The target is an MD-2-related lipid-recognition domain-containing protein from scale insects (Coccoidea): MTPHGPSSNRVKPGVSSSGYKLHVDYFRNCGKNDVVQLSDDFQPTLNDDCSVTLWGCTTVKHAFKSAQMTYEISRNGVLYSGTKNACDALEGAHGEVLAIMDSVGAPRTCPIKDGTICGHGKHVNIRKHRIKLPVMSGTTTGRVELKTNSGDACFEFSATLSRRLFSG

The starting design is an 87-residue minibinder: MIIEVGDKKFKIIPKSDDEEEKQFLIVEAVLFLILLMFIDKDDNEKWAEKVLKYKETLEENGIPISEEQLEVFKDVKEEYKKLKEEE

This is the structural model for those sequences.
């Protein structure tokens, strides 16, 4: 048996996986404004045991109480765009999104304090939600801009979710 | 174009000049938007039922479904059956 705790069970033969793998091409800052910044190692991980972790840190340099989010997401030949109140989006989080936020100590409401939040390798098991993975498959590329009362931020990401090729 | 799912509106652009391909892309977009409406909800049976009902609607209106999309619907149907069996 391994001397390490929970992480050792992810390599056991015969343990069910999500049937999918996630490859993150990048998650990065894209603005000159830095009221909210991602660390260089910020990314999600989909583990073999169908859990999700967030690595890296998010730093809020100045507190803010309002934030407008503008997004552009491209996937599978379709561009999606829109504008949302980011504080409303935080308050509306439920289910597995909320569980991920709680696991890393993310704020649930505005106002947002300045400070740094890190994922530290904590896990949220999403096995009961794996039914949604087929619709999420493919490459998703996106850009998100925030306009807050204390400054702006910009994030870019690209990730590919694909079906594992282990049984055809 | 603007698509409504539930009582929410979404702006989407199918990235094709071909009208038949655009129709497949609209189906793709609606599937993703249905997912987004349920992404943060713990009600997978209701979500799967809505996805499978959408497939029925496409068939009833003679809207073609791509091979990749048929595989998605098949996968959702298989997982839906597993959810029902656990009860």
């Amino acid at each position: 048996m391994t001397p390490h705790g929970p992480s050792s069970n992810r390599v056991k033969p015969g343990v069910s996986s999500s049937g999918y793998k996630l490859h993150v091409d990048y998650f990065r800052n894209c603005g000159k404004n830095d009221v909210v910044q991602l660390s260089d190692d910020f990314q999600p991980t989909l583990n073999d045991d169908c859990s999700v972790t967030l690595w890296g840190c998010t730093t809020v340099k100045h507190a803010f109480k309002s934030a407008q989010m503008t997004y552009e997401i491209s996937r599978n030949g379709v561009l999606y765009s829109g504008t949302k109140n980011a504080c409303d989006a935080l308050e509306g989080a439920h289910g597995e999104v909320l569980a991920i936020m709680d696991s890393v100590g993310a704020p649930r409401t505005c106002p947002i304090k300045d400070g740094t939040i890190c994922g530290h390798g904590k896990h949220v098991n999403i096995r009961k939600h794996r039914i949604k993975l087929p619709v999420m498959s493919g490459t998703t590329t996106g850009r998100v801009e925030l306009k807050t009362n204390s400054g702006d931020a910009c994030f870019e990401f690209s990730a590919t979710l694909s079906r594992r090729l282990f049984s055809g | 174009m603007i698509i409504e799912v539930g009582d929410k509106k979404f702006k989407i652009i199918p990235k094709s000049d071909d009208e038949e391909e655009k129709q497949f892309l609209i189906v793709e977009a609606v599937l993703f938007l249905i997912l987004l409406m349920f992404i943060d909800k713990d009600d997978n049976e209701k979500w799967a039922e809505k996805v499978l009902k959408y497939k029925e609607t496409l068939e009833e209106n003679g809207i073609p479904i791509s091979e990749e999309q048929l595989e998605v619907f098949k996968d959702v149907k298989e997982e839906y059956k597993k959810l029902k069996e656990e009860e």

The site has two main parts. Along target residues R75 to S81, the binder pairs its second strand with a target strand and rests its first helix on V78 and Y80. Along target residues K128 to M136, three binder helices gather around a largely helical patch, while a binder loop also reaches toward target H94.

Nothing here has been assayed, and every structure and effect on binding is a model's prediction. Each candidate adds a mutation to the parent sequence, meaning the best design so far.

Suppose K15I is introduced in the loop after the binder's second strand. What happens to binding? It probably weakens greatly. Binder K15 lies against target G77 and shares a backbone hydrogen bond with it, whereas the candidate has no reliable pose. A side chain that branches near the backbone may not suit this loop.

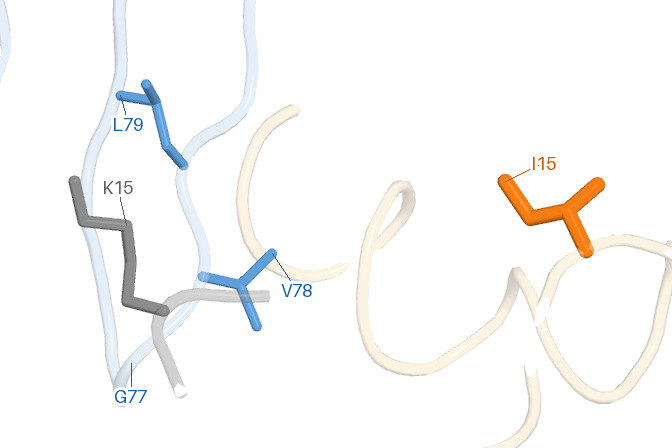
K15I is laid onto the parent's pose near target G77, V78 and L79, with the old side chain gray, the new one orange and target residues blue. Only one of the repeated predictions is pictured each time, with dashes for its possible hydrogen bonds; only those that persist from model to model count as bonds in the text.

Would V76A, in the third helix, make the binder hold its target any differently? Yes, it is predicted to bind far more weakly. Binder V76 only grazes target I131 and V135, yet with alanine the complex cannot be placed with confidence. Such light contacts do not explain the loss, though valine may also support the binder's own packing.

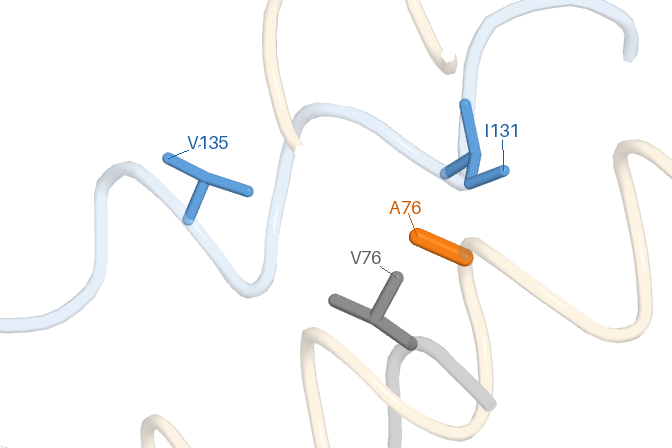
V76A is shown with target I131 and V135.

Would you expect E79R to destabilise the complex? Yes, the predicted loss of stability is large. Binder E79, in the third helix, forms a salt bridge with target R130 and leans on I131. Arginine yields no dependable pose, plausibly because it brings a positive charge up to R130.

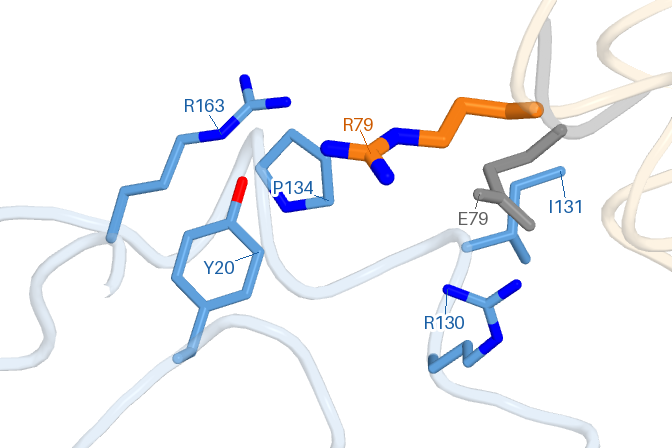
E79R is laid onto the parent's pose near target R130, I131, P134 and R163.

Does E79L make a better, worse or equivalent binder? The prediction is roughly equivalent, and the parent sequence stays. Leucine gives up the salt bridge but lies against target R130, I131 and P134, suggesting that nonpolar contact can stand in for the charge pair.

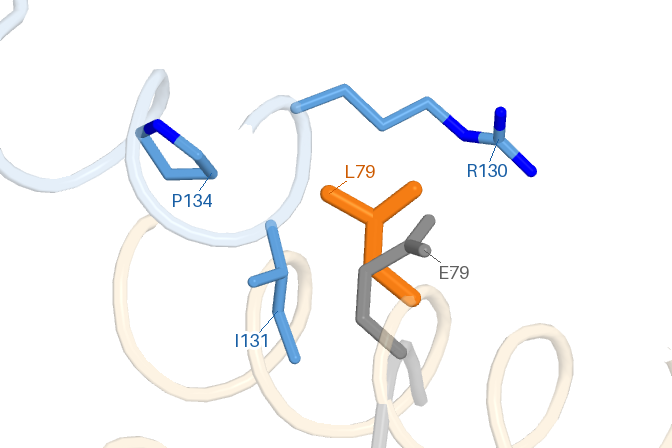
E79L appears beside target R130, I131 and P134.

If N44M goes into the second helix, what becomes of binding? It likely falls sharply. Binder N44 hydrogen bonds to target H129, K132 and the backbone of K128, and touches I131. Methionine lacks the amide for such bonds, which may be why no convincing pose emerges.

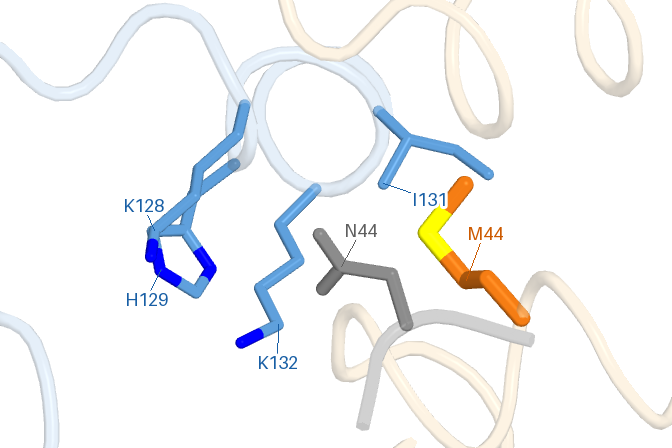
N44M is overlaid on the parent's pose with target K128, H129, I131 and K132.

Would D40E bind any differently from the parent sequence? Yes, much more weakly in the model. Binder D40 sits in a loop against target H94 and V97, with a backbone hydrogen bond to G95. Glutamate keeps no lasting contact, and the backbone bonds from binder F38 and K41 to target K132 also vanish. Since the charge is unchanged, the extra length probably unsettles the loop.

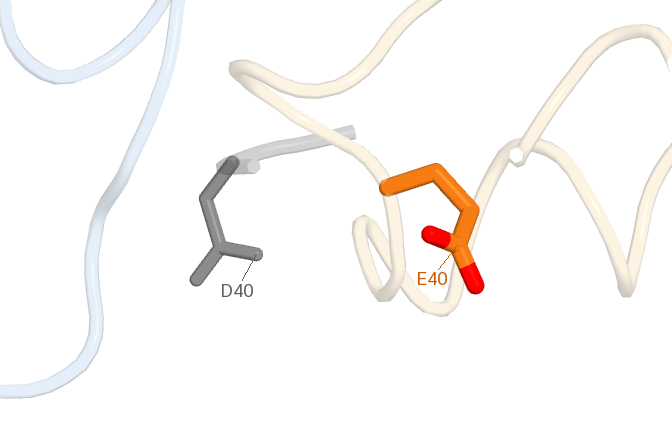
D40E is shown with the parent binder laid onto the candidate's pose.

Is W47Y likely to destabilise the complex? No, it is predicted to stabilise it. In the second helix, binder W47 touches target I131, K132 and V135, and tyrosine keeps I131 and K132. Binder V76 now packs against target I131 and binder E79 against target R130, although binder N44 loses its bond to K132. The smaller ring may let neighbouring side chains settle closer. W47Y joins the parent sequence.

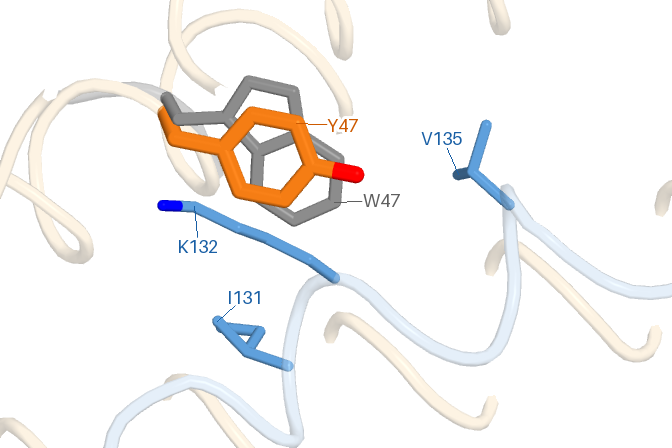
W47Y appears with target I131, K132 and V135.

How would you rate K15L: better, worse or equivalent? It is predicted to be a far worse binder. No trustworthy pose replaces the one in which binder K15 meets target G77. Leucine fares like isoleucine, so branching near the backbone cannot be the whole story; lysine's charge or flexibility may matter.

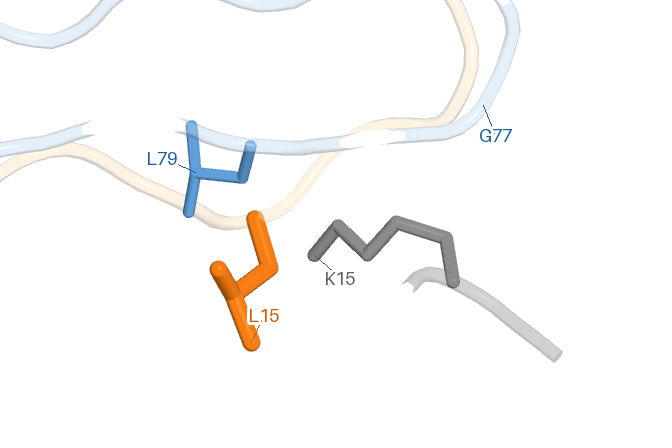
K15L is laid onto the parent's pose beside target G77 and L79.

Suppose the second strand receives K11V. How does binding respond? It probably becomes much weaker. Binder K11 pairs its backbone with target S81, whereas valine pairs with and touches L79, suggesting that the strands slip out of register. New contacts form with target I131 and R163, but binder K15 no longer rests on target G77, nor binder V76 on target I131.

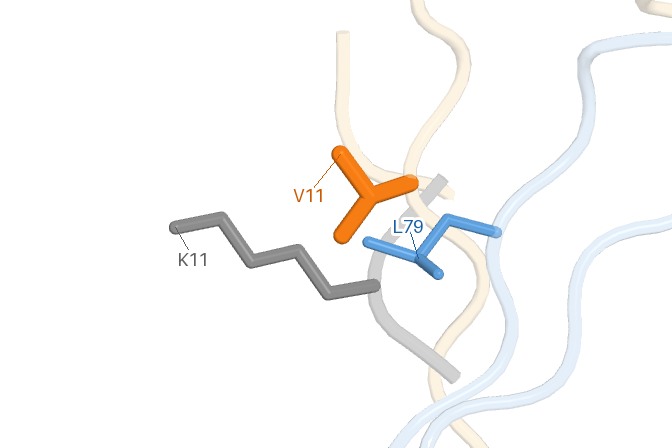
K11V is shown near target L79, with the parent binder laid onto the candidate's pose.

Does D42W alter how tightly the binder holds on? Yes, the expected grip is far weaker. Binder loop residue D42 forms a salt bridge with target K128, while tryptophan finds no steady partner. The pose shifts, costing binder K41 its bond to target K132 and binder E79 its packing on target R130. The charge pair may help anchor the loop.

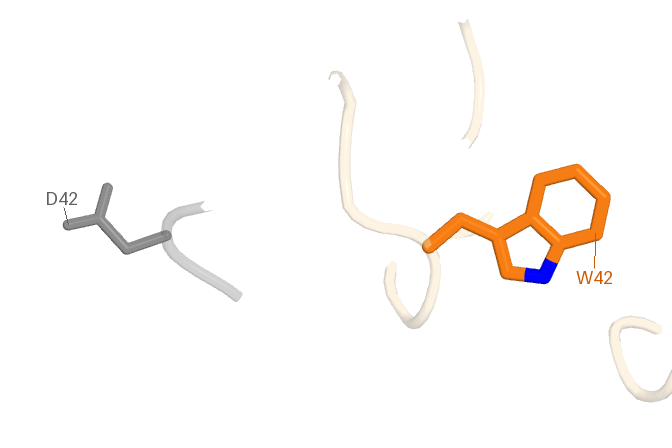
D42W is shown with the parent binder overlaid on the candidate's pose.

Should E68H, in the third helix, make the complex less stable? No, it likely becomes more stable. Binder E68 has no persistent target contact, and histidine only brushes target S137, so the contacts leave the gain unexplained. E68H is carried forward alongside W47Y.

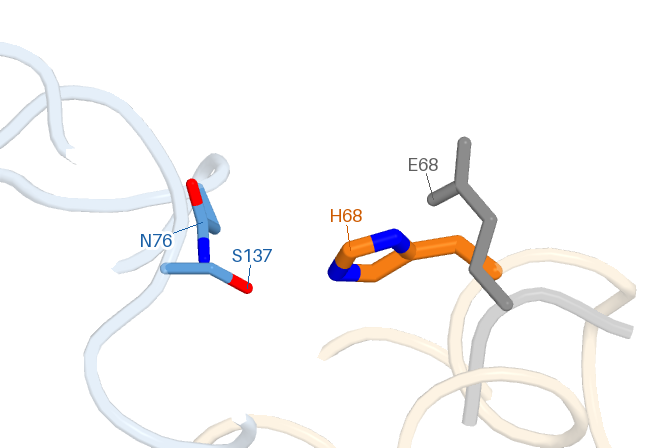
E68H appears with target N76 and S137.

Is I13H an improvement, a setback or a draw? Predicted binding makes it about a draw, and it is not kept. Histidine preserves the binder strand's backbone bond to target L79 but loses isoleucine's packing there. Hydrogen bonds gained from binder D40 to the target H94 backbone, and from binder N44 to target K132, may compensate.

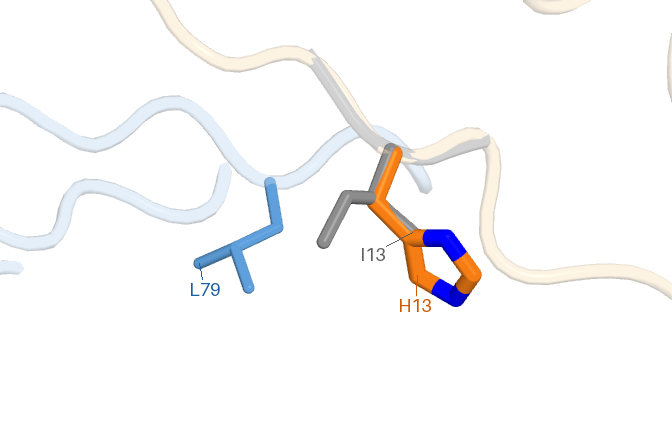
I13H is shown beside target L79.

Imagine L36Y in the first helix. What happens to binding? Probably very little, so the parent sequence stands. Binder L36 has no consistent contact with the target and tyrosine just reaches target K84, apparently too lightly to matter.

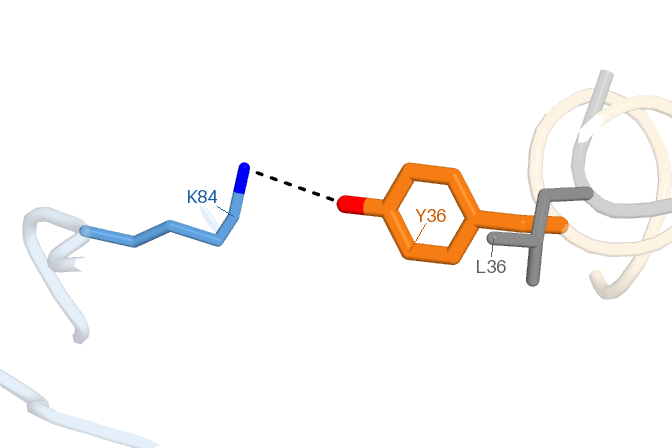
L36Y appears with target K84.

Would A29W, also in the first helix, change binding strength? No, it is predicted to stay about level, and alanine is retained. Binder A29 touches target V78 and Y80, while tryptophan touches only V78. Binder K11 and I13 lose their strand pairing, and I12 leaves target Y80. However, binder K9 now pairs with target S81, and binder K8 and F10 meet target Y80 and V78, perhaps offsetting the losses.

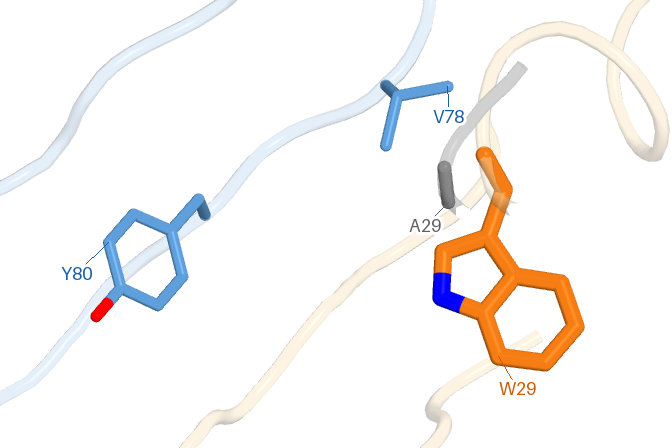
A29W is shown with target V78 and Y80.

Would you expect A29I to loosen the complex? Yes, it is likely destabilised. Like tryptophan, isoleucine keeps only target V78 and disrupts the same contacts of binder K11, I12 and I13. Binder L36 gains target Y80 and binder E71 forms a salt bridge with target R163, but no replacement strand pairing appears. That difference may matter more than size.

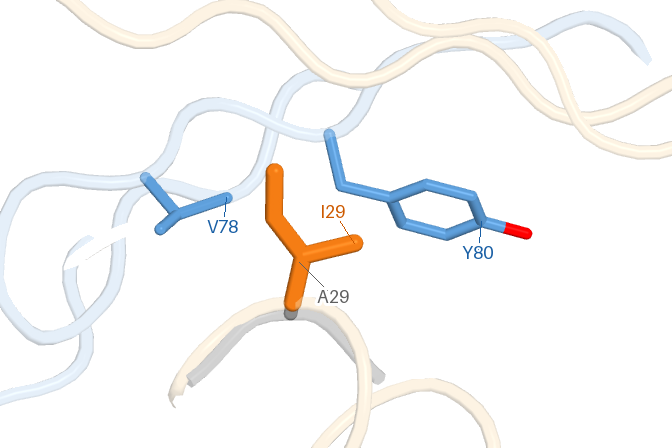
A29I appears beside target V78 and Y80.

Weigh up F32I: better, worse or equivalent? The modelled binder is worse. Both side chains reach target R75 and Y80 from the first helix, but with isoleucine, binder A29 loses target V78 and Y80. The flat aromatic ring may seat this helix more snugly.

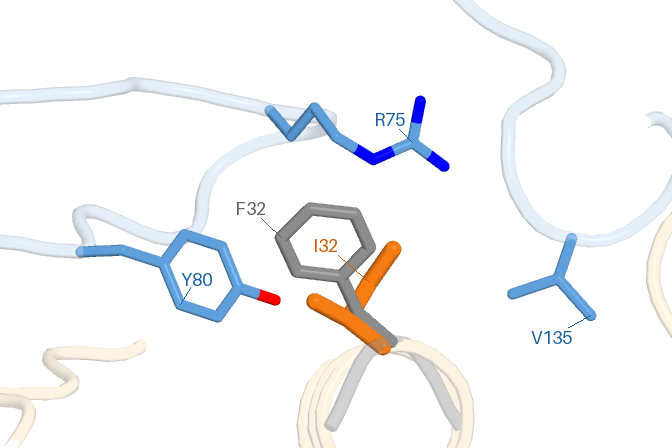
F32I is shown with target R75, Y80 and V135.

Suppose L25D enters the first helix. What follows for binding? It likely weakens a great deal. Binder L25 covers target G77 and V78, and aspartate keeps only V78. Binder K15 also loses its backbone bond to G77, and binder A29 its contact with V78. A charge is probably costly to bury against this nonpolar patch.

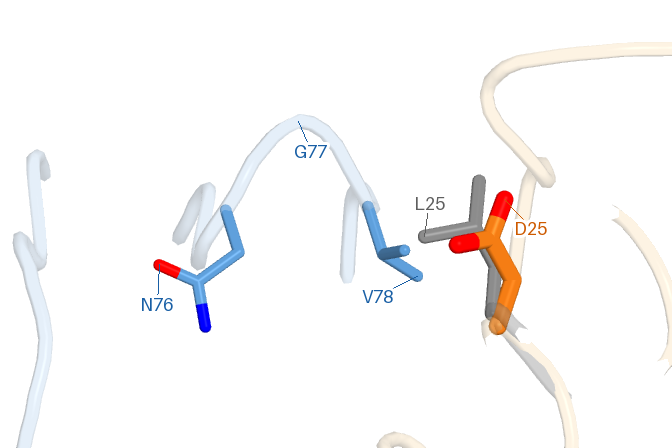
L25D appears with target N76, G77 and V78.

Would E79Y leave binding any different? Yes, it is computed to be far weaker. In the current parent sequence, E79 lies against target R130 and I131, while the tyrosine candidate has no well-defined pose. Leucine's tolerance in the starting design suggests that the bulky ring is more to blame than the lost charge.

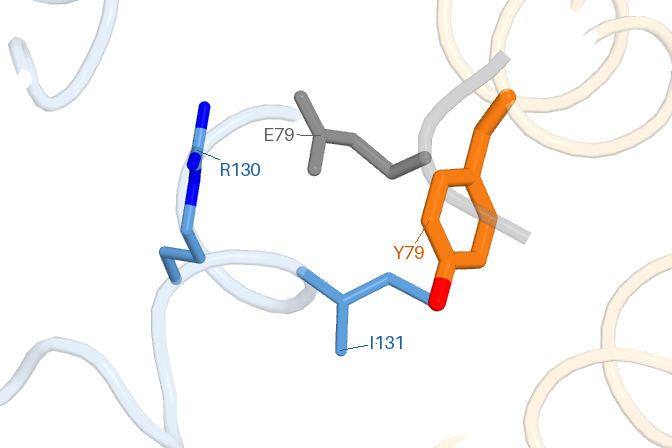
E79Y is shown with target R130 and I131.

The best design overall is W47Y+E68H, which has a confidently modelled interface and is predicted to bind far better than the start: MIIEVGDKKFKIIPKSDDEEEKQFLIVEAVLFLILLMFIDKDDNEKYAEKVLKYKETLEENGIPISEHQLEVFKDVKEEYKKLKEEE

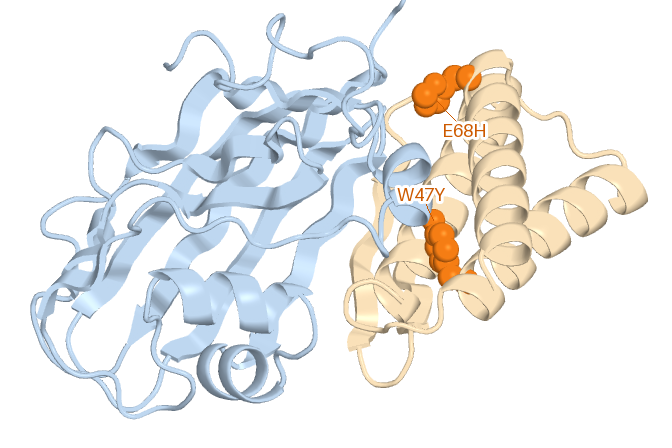
The whole final complex shows the target in pale blue and the binder in pale orange, with the W47Y+E68H side chains as orange spheres.

The predictions favor a binder that holds both parts of the site. At the target strand, that means backbone pairing from binder K11, I13 and K15 to target S81, L79 and G77. Lysine is preferred at 11 and 15 over the branched nonpolar replacements tried, while 13 accepts histidine. Alongside, the binder's first helix offers nonpolar L25, small A29 and aromatic F32, with E28 pairing its charge with target R75. Tryptophan at 29 is tolerated, but comes with rearranged strand pairing.

Around target I131 to M136, the favored design packs binder L35, Y47, V72 and V76, with tyrosine preferred to tryptophan at 47 and valine to alanine at 76. Short polar side chains suit binder D40, D42 and N44, facing target H94 and K128, and binder D75 forms a salt bridge with target R163. Histidine is favored at binder position 68 for unclear reasons, and 79 takes glutamate or leucine. The predictions argue against longer side chains at 40, 42 and 44, a negative charge at 25, isoleucine at 29 or 32, and arginine or tyrosine at 79.